# Refining an antibody against a proteic killer suppression protein

The starting design is an antibody Fv that sits across an acidic stretch of the proteic killer suppression protein from Pseudoxanthomonas winnipegensis. All structures and binding outcomes here are computed, not measured.

Target: MHITFADAQVRDLCEKSRAAKRHLGDDAAAILHSRLSDLSVAEGIEELPFVISMSGPEKGTIALQDGWLIECTFSSGEPGKPVKGVKIDRIRLHE

Starting design: VH: QVQLVQSGAEVVKPGASVKVSCKASGYDINLRLIHWVRQAPGQGLEWIGSIVRSYRKINYAQKFQGRATLTVDTSISTAYMELSRLRSDDTAVYYCTRLLFIDWILEMVWGKGTTVTVSS VL: DIVMTQTPLSLSVTPGQPASISCKSSQSFLHSGDDAYFSWYLQKPGQSPQSLIYKISTRESGVPDRFSGSGSGTDFTLKISRVEAEDVGVYYCGQRQGYTLTFGSGTKVEIK

Folding the sequences together gives this model.
Amino acid sequence: MHITFADAQVRDLCEKSRAAKRHLGDDAAAILHSRLSDLSVAEGIEELPFVISMSGPEKGTIALQDGWLIECTFSSGEPGKPVKGVKIDRIRLHE
Amino acid sequence: QVQLVQSGAEVVKPGASVKVSCKASGYDINLRLIHWVRQAPGQGLEWIGSIVRSYRKINYAQKFQGRATLTVDTSISTAYMELSRLRSDDTAVYYCTRLLFIDWILEMVWGKGTTVTVSS
Amino acid sequence: DIVMTQTPLSLSVTPGQPASISCKSSQSFLHSGDDAYFSWYLQKPGQSPQSLIYKISTRESGVPDRFSGSGSGTDFTLKISRVEAEDVGVYYCGQRQGYTLTFGSGTKVEIK
């Protein structure tokens, strides 16, 4: 699916390994980039090897490590059709 | 309504191979992730493997590695499980099952099963 | 390898009485909430398995509210508040981790 970002700060964490490691730590940064790689390849949420906690029709959270999580918004939830994209809204601590 | 339509019952000899089919029908015919599960008479559920379309990934339980082959023909929305070098303890009902994503809910859909009898 | 152990293996219940089924996983779930893919299945006599509960406690569409799931870590429970005749069958717990599936040994539920 196509990945977009809510702002430049979120984009930097997702695209720049050094920024992600500095902000999240090595383990959570590695999982972040693994989740993004899986999202980019998948054509449907059912293909993902990880859990998505849905908090509304389009909104989900994806757990990382060390209490970090991804908040995201999916586009096109029509039955039988591919998910068109996902917007990474925020990367935050669970607390 | 989404269904998985499996091929008919088979009786095969020890040492032969069997190929079970699983066809998607209904409003979502995309076989993005398929699991195969079997159940021997009077026994529980045993996972055989899974095939993931977009990742081009096939996963096997260790017990079936080298004997099971999973494929998907997307042109006819059909998944296949082939099991080779059959033994009498391979006698079972073989199920295909998939995840279906409807209204932001993951739901598991099961085929009706295919009985494979290995008889000498 | 994950092993899932169900107790009891069989359960004979008077109609209208509660039932409880335990499932224990040989490995704890990851800290990141992988337990969301813990599920319960019912196989009625002569039928294929059907999903009852996914993500530990979320009932599938059309599943009565007398079914409830709970648990965390390695210990999970399915409860039926009042068993009815249509609830007869074999109950399985199951776990998805990545692209693999693991099933419990099964619990047969019968009516006295």

Numbering is sequential along each chain. Heavy-chain R32 and R53 form salt bridges with target E46 and E43, respectively, while heavy-chain S54 and light-chain Y99 hydrogen-bond to target E47. Heavy-chain F101 rests on target I45, heavy-chain W104 lies against a patch around target P57, and light-chain Y37 covers target V51.

Each candidate is built on the working design, the best so far, and compared with it. Only swaps from an improved candidate carry forward.

## Candidate 1

The predicted outcome of heavy-chain S54→T / light-chain A36→E/Y37→F is a loss in binding. Threonine keeps the hydrogen bonds to target E47, glutamate gains one to target S53, and phenylalanine adds contact with target F50. However, heavy-chain R32 and Y55 lose their packing on target E43 and E47, respectively, which may outweigh those gains.

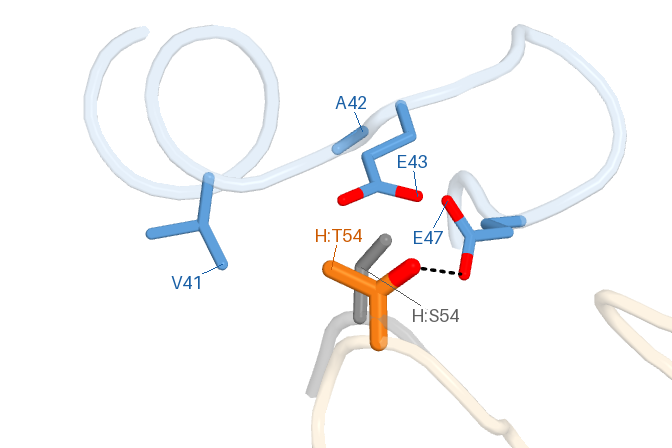
Heavy-chain S54→T near target V41, E43 and E47, with the old side chain gray, the new one orange and target residues blue. Throughout, dashed lines are the polar contacts of just the one model drawn; a bond that most other predictions lack is treated as absent in the text.

## Candidate 2

Heavy-chain Y27→F/D103→N / light-chain Y37→L greatly weakens predicted binding. Before the swaps, heavy-chain Y27 touches target G80, heavy-chain D103 grazes target P79, and light-chain Y37 covers target V51. The candidate cannot be placed reliably, so the cause remains open.

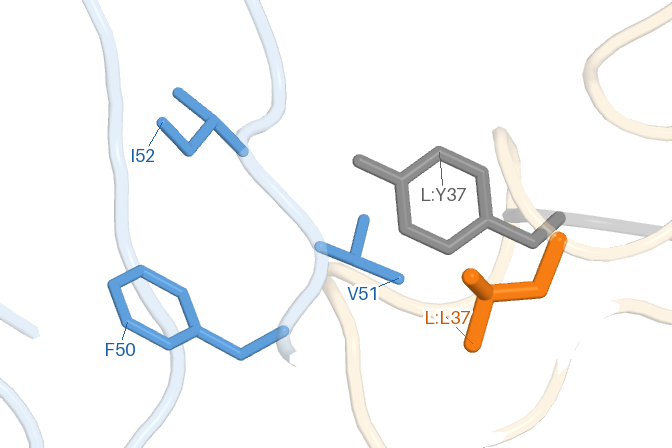
Light-chain Y37→L overlaid on the earlier pose, beside target F50, V51 and I52.

## Candidate 3

With heavy-chain L106→K, the modelled interaction is severely undermined. Leucine lies against target E46, so lysine might seem a natural partner, yet no dependable complex emerges. The position may need nonpolar packing more than an opposite charge.

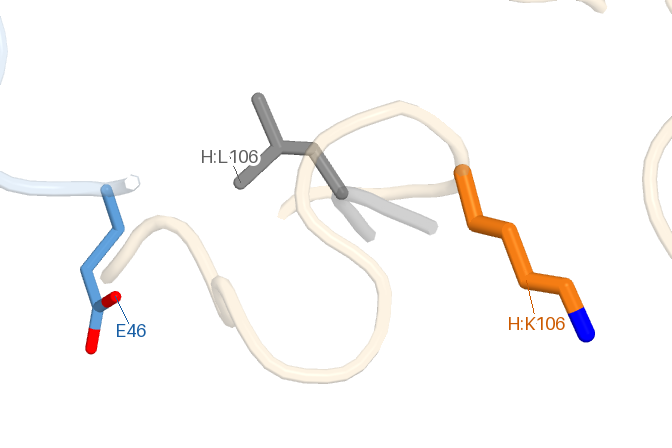
Heavy-chain L106→K overlaid on the earlier pose, beside target E46.

## Candidate 4

For light-chain Y99→W, predicted affinity improves on the working design. Tryptophan keeps both the hydrogen bond to the target E47 backbone and the contact with target P49. Unchanged partners do not explain the gain, though the broader ring may cover the proline better. The swap carries forward.

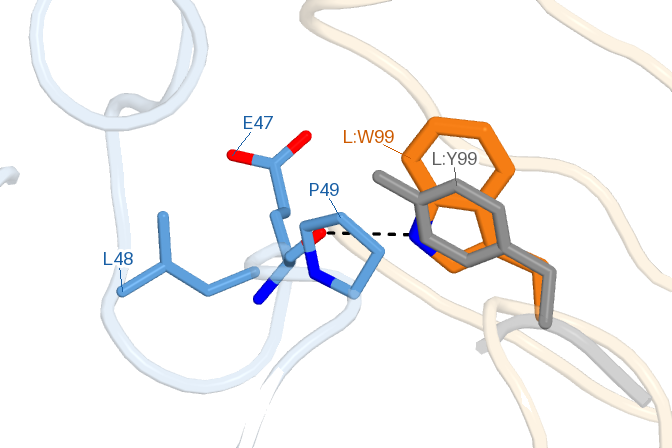
Light-chain Y99→W beside target E47, L48 and P49.

## Candidate 5

The computed result of heavy-chain W104→N / light-chain D35→W/W99→N is a large loss in binding. Small amides replace the rings lying on target P57 and P49, while a bulky ring replaces an aspartate that skims target V51. No trustworthy pose remains, plausibly because so much aromatic surface is stripped from existing contacts.

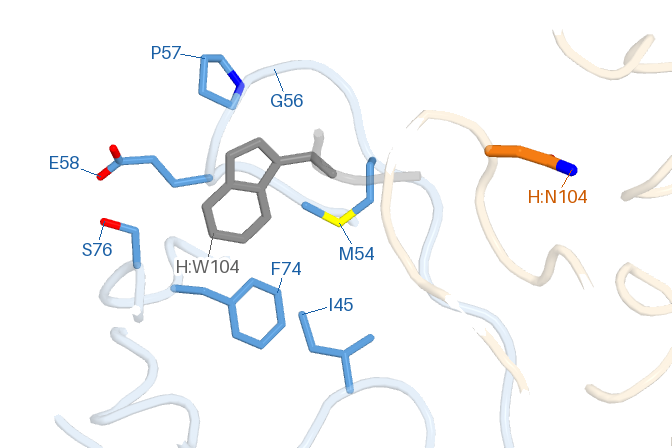
Heavy-chain W104→N overlaid on the earlier pose, near target M54, P57 and F74.

## Candidate 6

Heavy-chain R32→G/V52→I/L100→R weakens predicted binding. Glycine gives up the salt bridge to target E46 and only brushes target E47. Isoleucine keeps valine's contact with that same E47, and the new arginine finds no stable partner. The missing salt bridge and its surrounding packing are the likeliest cause.

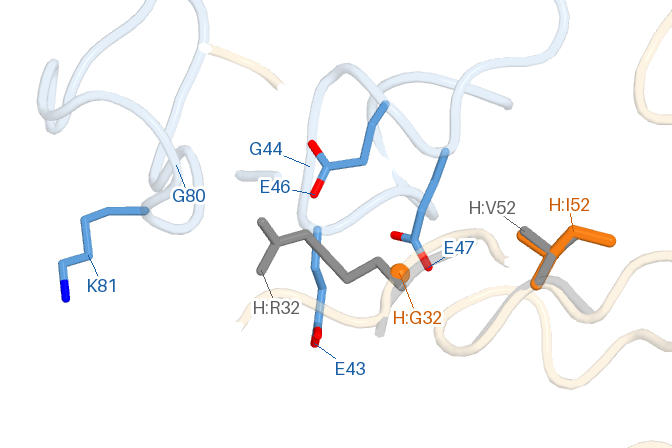
Heavy-chain R32→G/V52→I near target E43, E46 and E47.

## Candidate 7

With heavy-chain N30→T/Y55→R / light-chain I56→V, the modelled interaction is undermined. Arginine forms a salt bridge with target D38 but loses tyrosine's hydrogen bonds there, along with its packing on target D38, V41, A42 and E47. The other swapped positions make no lasting contact, suggesting that the ring is worth more than the charge pair.

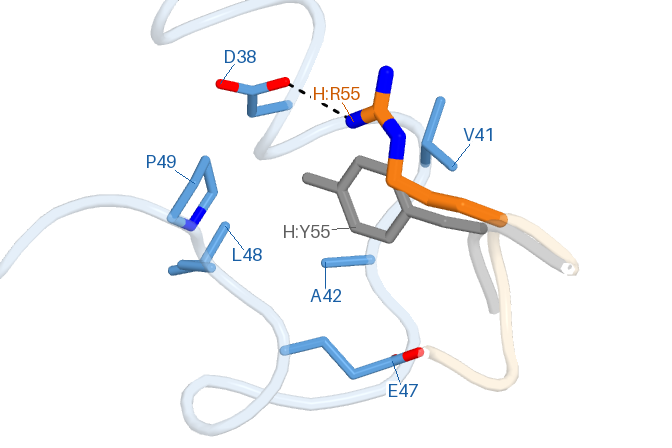
Heavy-chain Y55→R near target D38, V41, A42 and E47.

## Candidate 8

For heavy-chain S54→D, predicted affinity falls far below that of the working design. Serine hydrogen-bonds to target E47 and the target E43 backbone, whereas the aspartate variant has no reliable placement. Replacing a hydroxyl donor with a negative charge probably repels these glutamates.

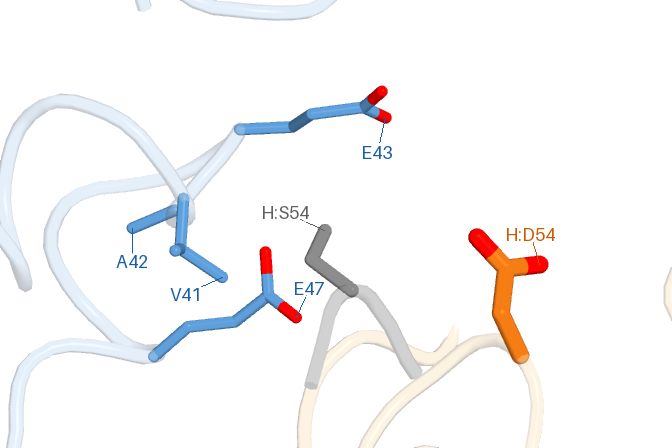
Heavy-chain S54→D overlaid on the earlier pose, near target E43 and E47.

## Candidate 9

The predicted outcome of heavy-chain L100→I / light-chain H31→S/S32→D is an improvement in binding. None of the old residues holds the target steadily. Of the new ones, only aspartate does, meeting target Q65 despite the like charge of target D66 nearby.

Elsewhere, heavy-chain L33 gains contact with target E46, and light-chain D34 forms a backbone hydrogen bond with target V51. The benefit may come from loops settling differently, though no single swap can take credit. All three carry forward.

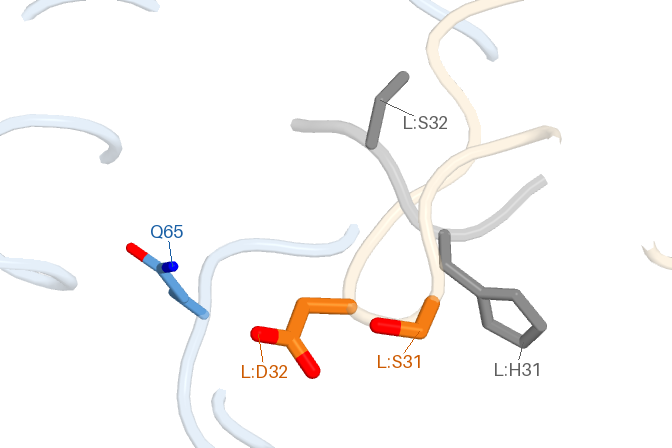
Light-chain H31→S/S32→D near target Q65, with the old binder overlaid on the new pose.

## Candidate 10

Heavy-chain D28→N/W104→F/L106→A weakens computed binding. Asparagine lets go of target G80, and alanine of target E46. Phenylalanine reaches only target M54 and G56 and cannot supply tryptophan's hydrogen bond to the target P57 backbone. The contacts just gained by heavy-chain L33 and light-chain D34 also vanish, so several losses may add up.

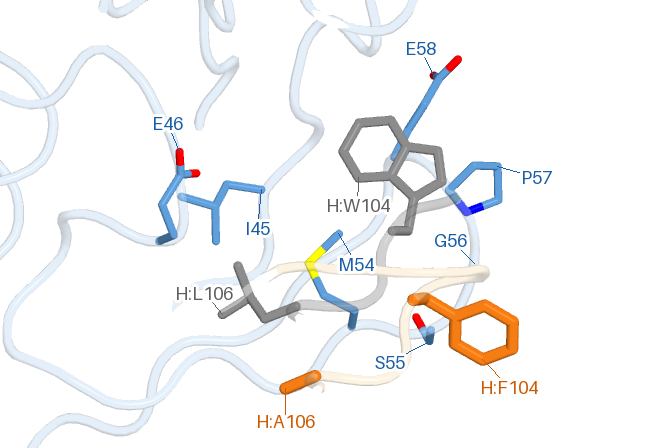
Heavy-chain W104→F/L106→A near target E46, M54, G56 and P57.

## Candidate 11

With heavy-chain R32→Y/W104→Y, the predicted interaction is badly undermined. The first swap removes the charge paired with target E46, and the second shrinks the ring on target P57. There is no credible pose to inspect, and this candidate alone cannot separate their effects.

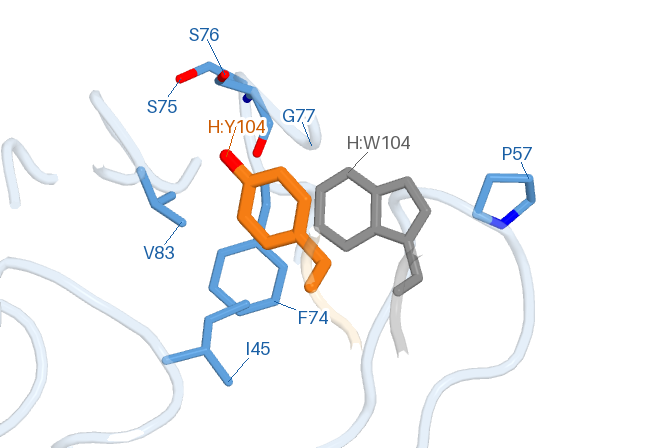
Heavy-chain W104→Y overlaid on the earlier pose, near target I45, P57 and F74.

## Candidate 12

For heavy-chain L106→F / light-chain W99→I, expected affinity declines. Phenylalanine contacts target I45 instead of E46, while isoleucine loses both the hydrogen bond to the target E47 backbone and the packing on target P49. New contacts from heavy-chain I102 to target G80, K81 and P82 apparently fail to compensate.

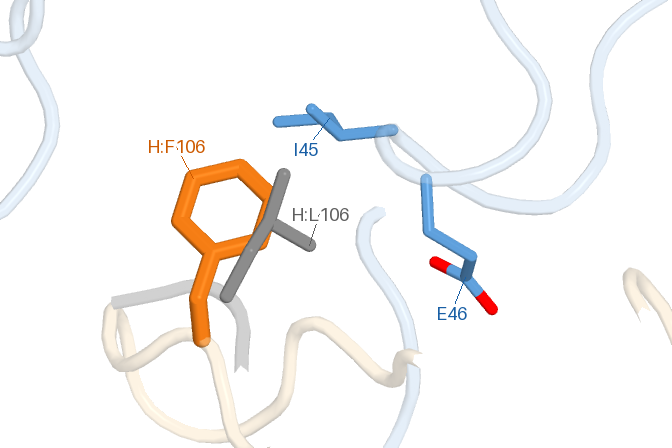
Heavy-chain L106→F beside target I45 and E46.

## Candidate 13

The modelled result of heavy-chain S54→M / light-chain Y37→D is a loss in binding. Methionine still hydrogen-bonds to target E47 through its backbone but lacks serine's hydroxyl bond. Aspartate stays against target V51, putting a charge on a nonpolar side chain. Either change could be costly.

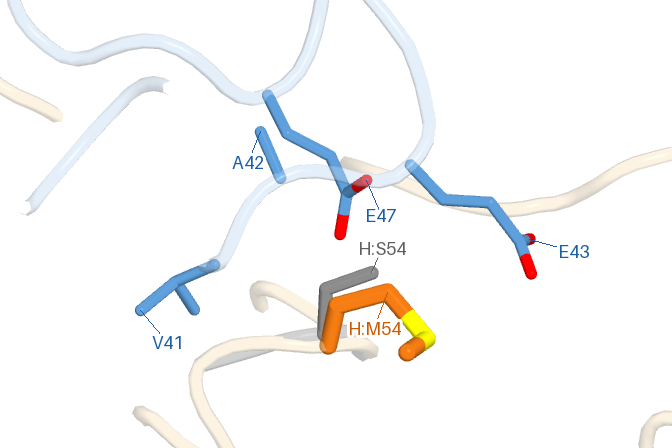
Heavy-chain S54→M near target A42, E43 and E47.

## Candidate 14

Light-chain D32→N/G98→W sharply weakens predicted binding. Tryptophan presses on target P49, which glycine hardly reaches, but asparagine leaves target Q65 and light-chain D34 loses its backbone bond to target V51. The added bulk may displace neighbouring loops, although its effect is not isolated.

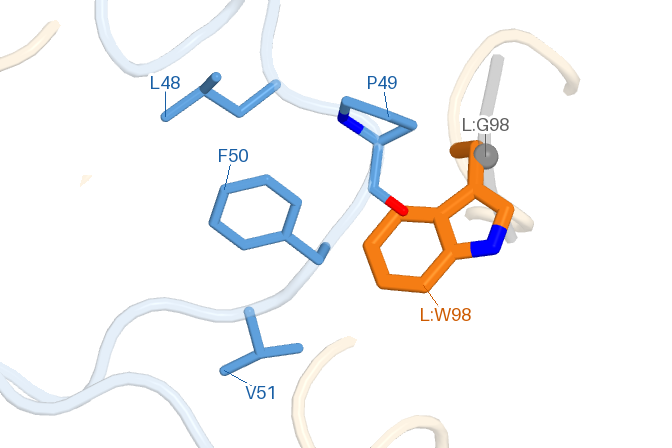
Light-chain G98→W near target P49, F50 and V51.

## Candidate 15

With heavy-chain Y55→F/W104→Y, the modelled interaction is reinforced. Phenylalanine keeps the packing on target D38, V41, A42 and E47 while dropping the hydrogen bonds to target D38. Tyrosine covers just target G56 and P57, without tryptophan's hydrogen bond. These reduced contacts do not account for the gain. Both swaps carry forward.

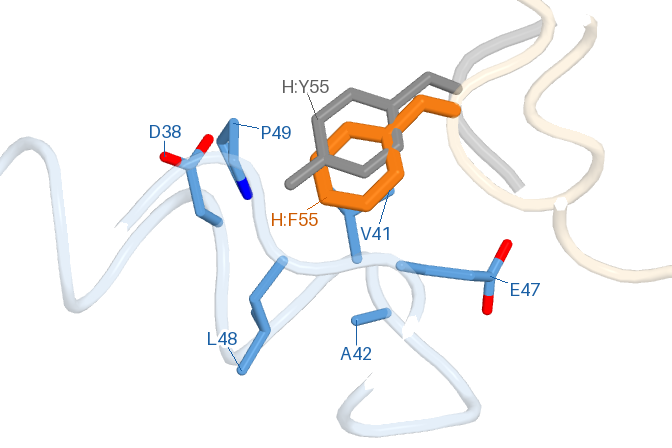
Heavy-chain Y55→F near target D38, V41, A42 and E47.

## Candidate 16

For heavy-chain R32→G, predicted affinity drops steeply. Arginine lies along target E43, G44, E46 and E47, forming a salt bridge with E46, and without it no convincing pose is found. This lone swap supports the inference that losing the arginine also hurts candidates 6 and 11.

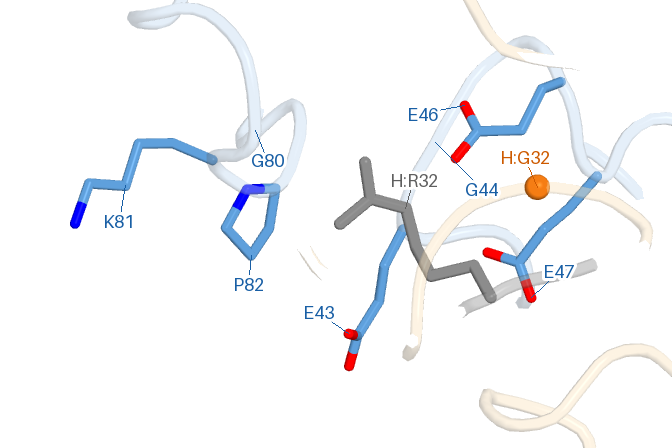
Heavy-chain R32→G overlaid on the earlier pose, near target E43, G44, E46 and E47.

## The final design

Candidate 15 is the best overall, with predicted binding far better than at the start. It carries heavy-chain Y55→F/L100→I/W104→Y and light-chain H31→S/S32→D/Y99→W.

Final design: VH: QVQLVQSGAEVVKPGASVKVSCKASGYDINLRLIHWVRQAPGQGLEWIGSIVRSFRKINYAQKFQGRATLTVDTSISTAYMELSRLRSDDTAVYYCTRLIFIDYILEMVWGKGTTVTVSS VL: DIVMTQTPLSLSVTPGQPASISCKSSQSFLSDGDDAYFSWYLQKPGQSPQSLIYKISTRESGVPDRFSGSGSGTDFTLKISRVEAEDVGVYYCGQRQGWTLTFGSGTKVEIK

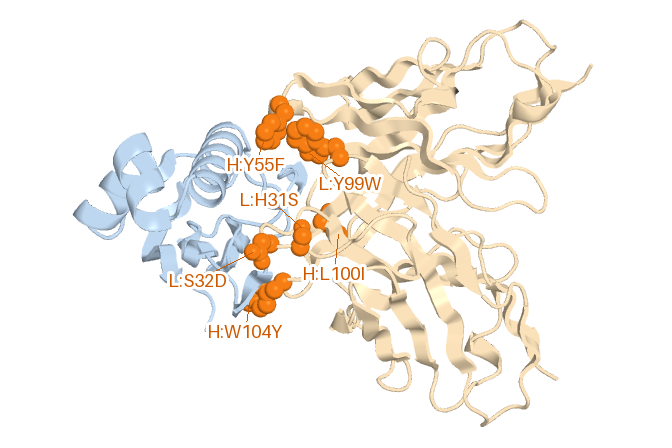
The final complex, with the target pale blue, the binder pale orange and side chains that differ from the start as orange spheres.

## What this target wants

At the target's acidic stretch, the predictions favor positive charge and hydrogen-bond donors in particular places. The clearest cases are arginine at heavy-chain 32, facing target E46, and serine at heavy-chain 54, facing target E47. Heavy-chain R53 on target E43 and heavy-chain F101 on target I45 also persist, though neither is tested.

Around that centre, they favor aromatic rings: heavy-chain F55 on target V41 and A42, heavy-chain Y104 on target P57, light-chain Y37 on target V51, and light-chain W99 on target P49. Only the last is supported by a swap made alone.

The predictions argue against removing heavy-chain R32, placing an acid at heavy-chain 54, or replacing heavy-chain L106 with lysine. Less directly, they discourage bulk at light-chain 98 and trading interface rings for charged or non-aromatic side chains, even when a new salt bridge results.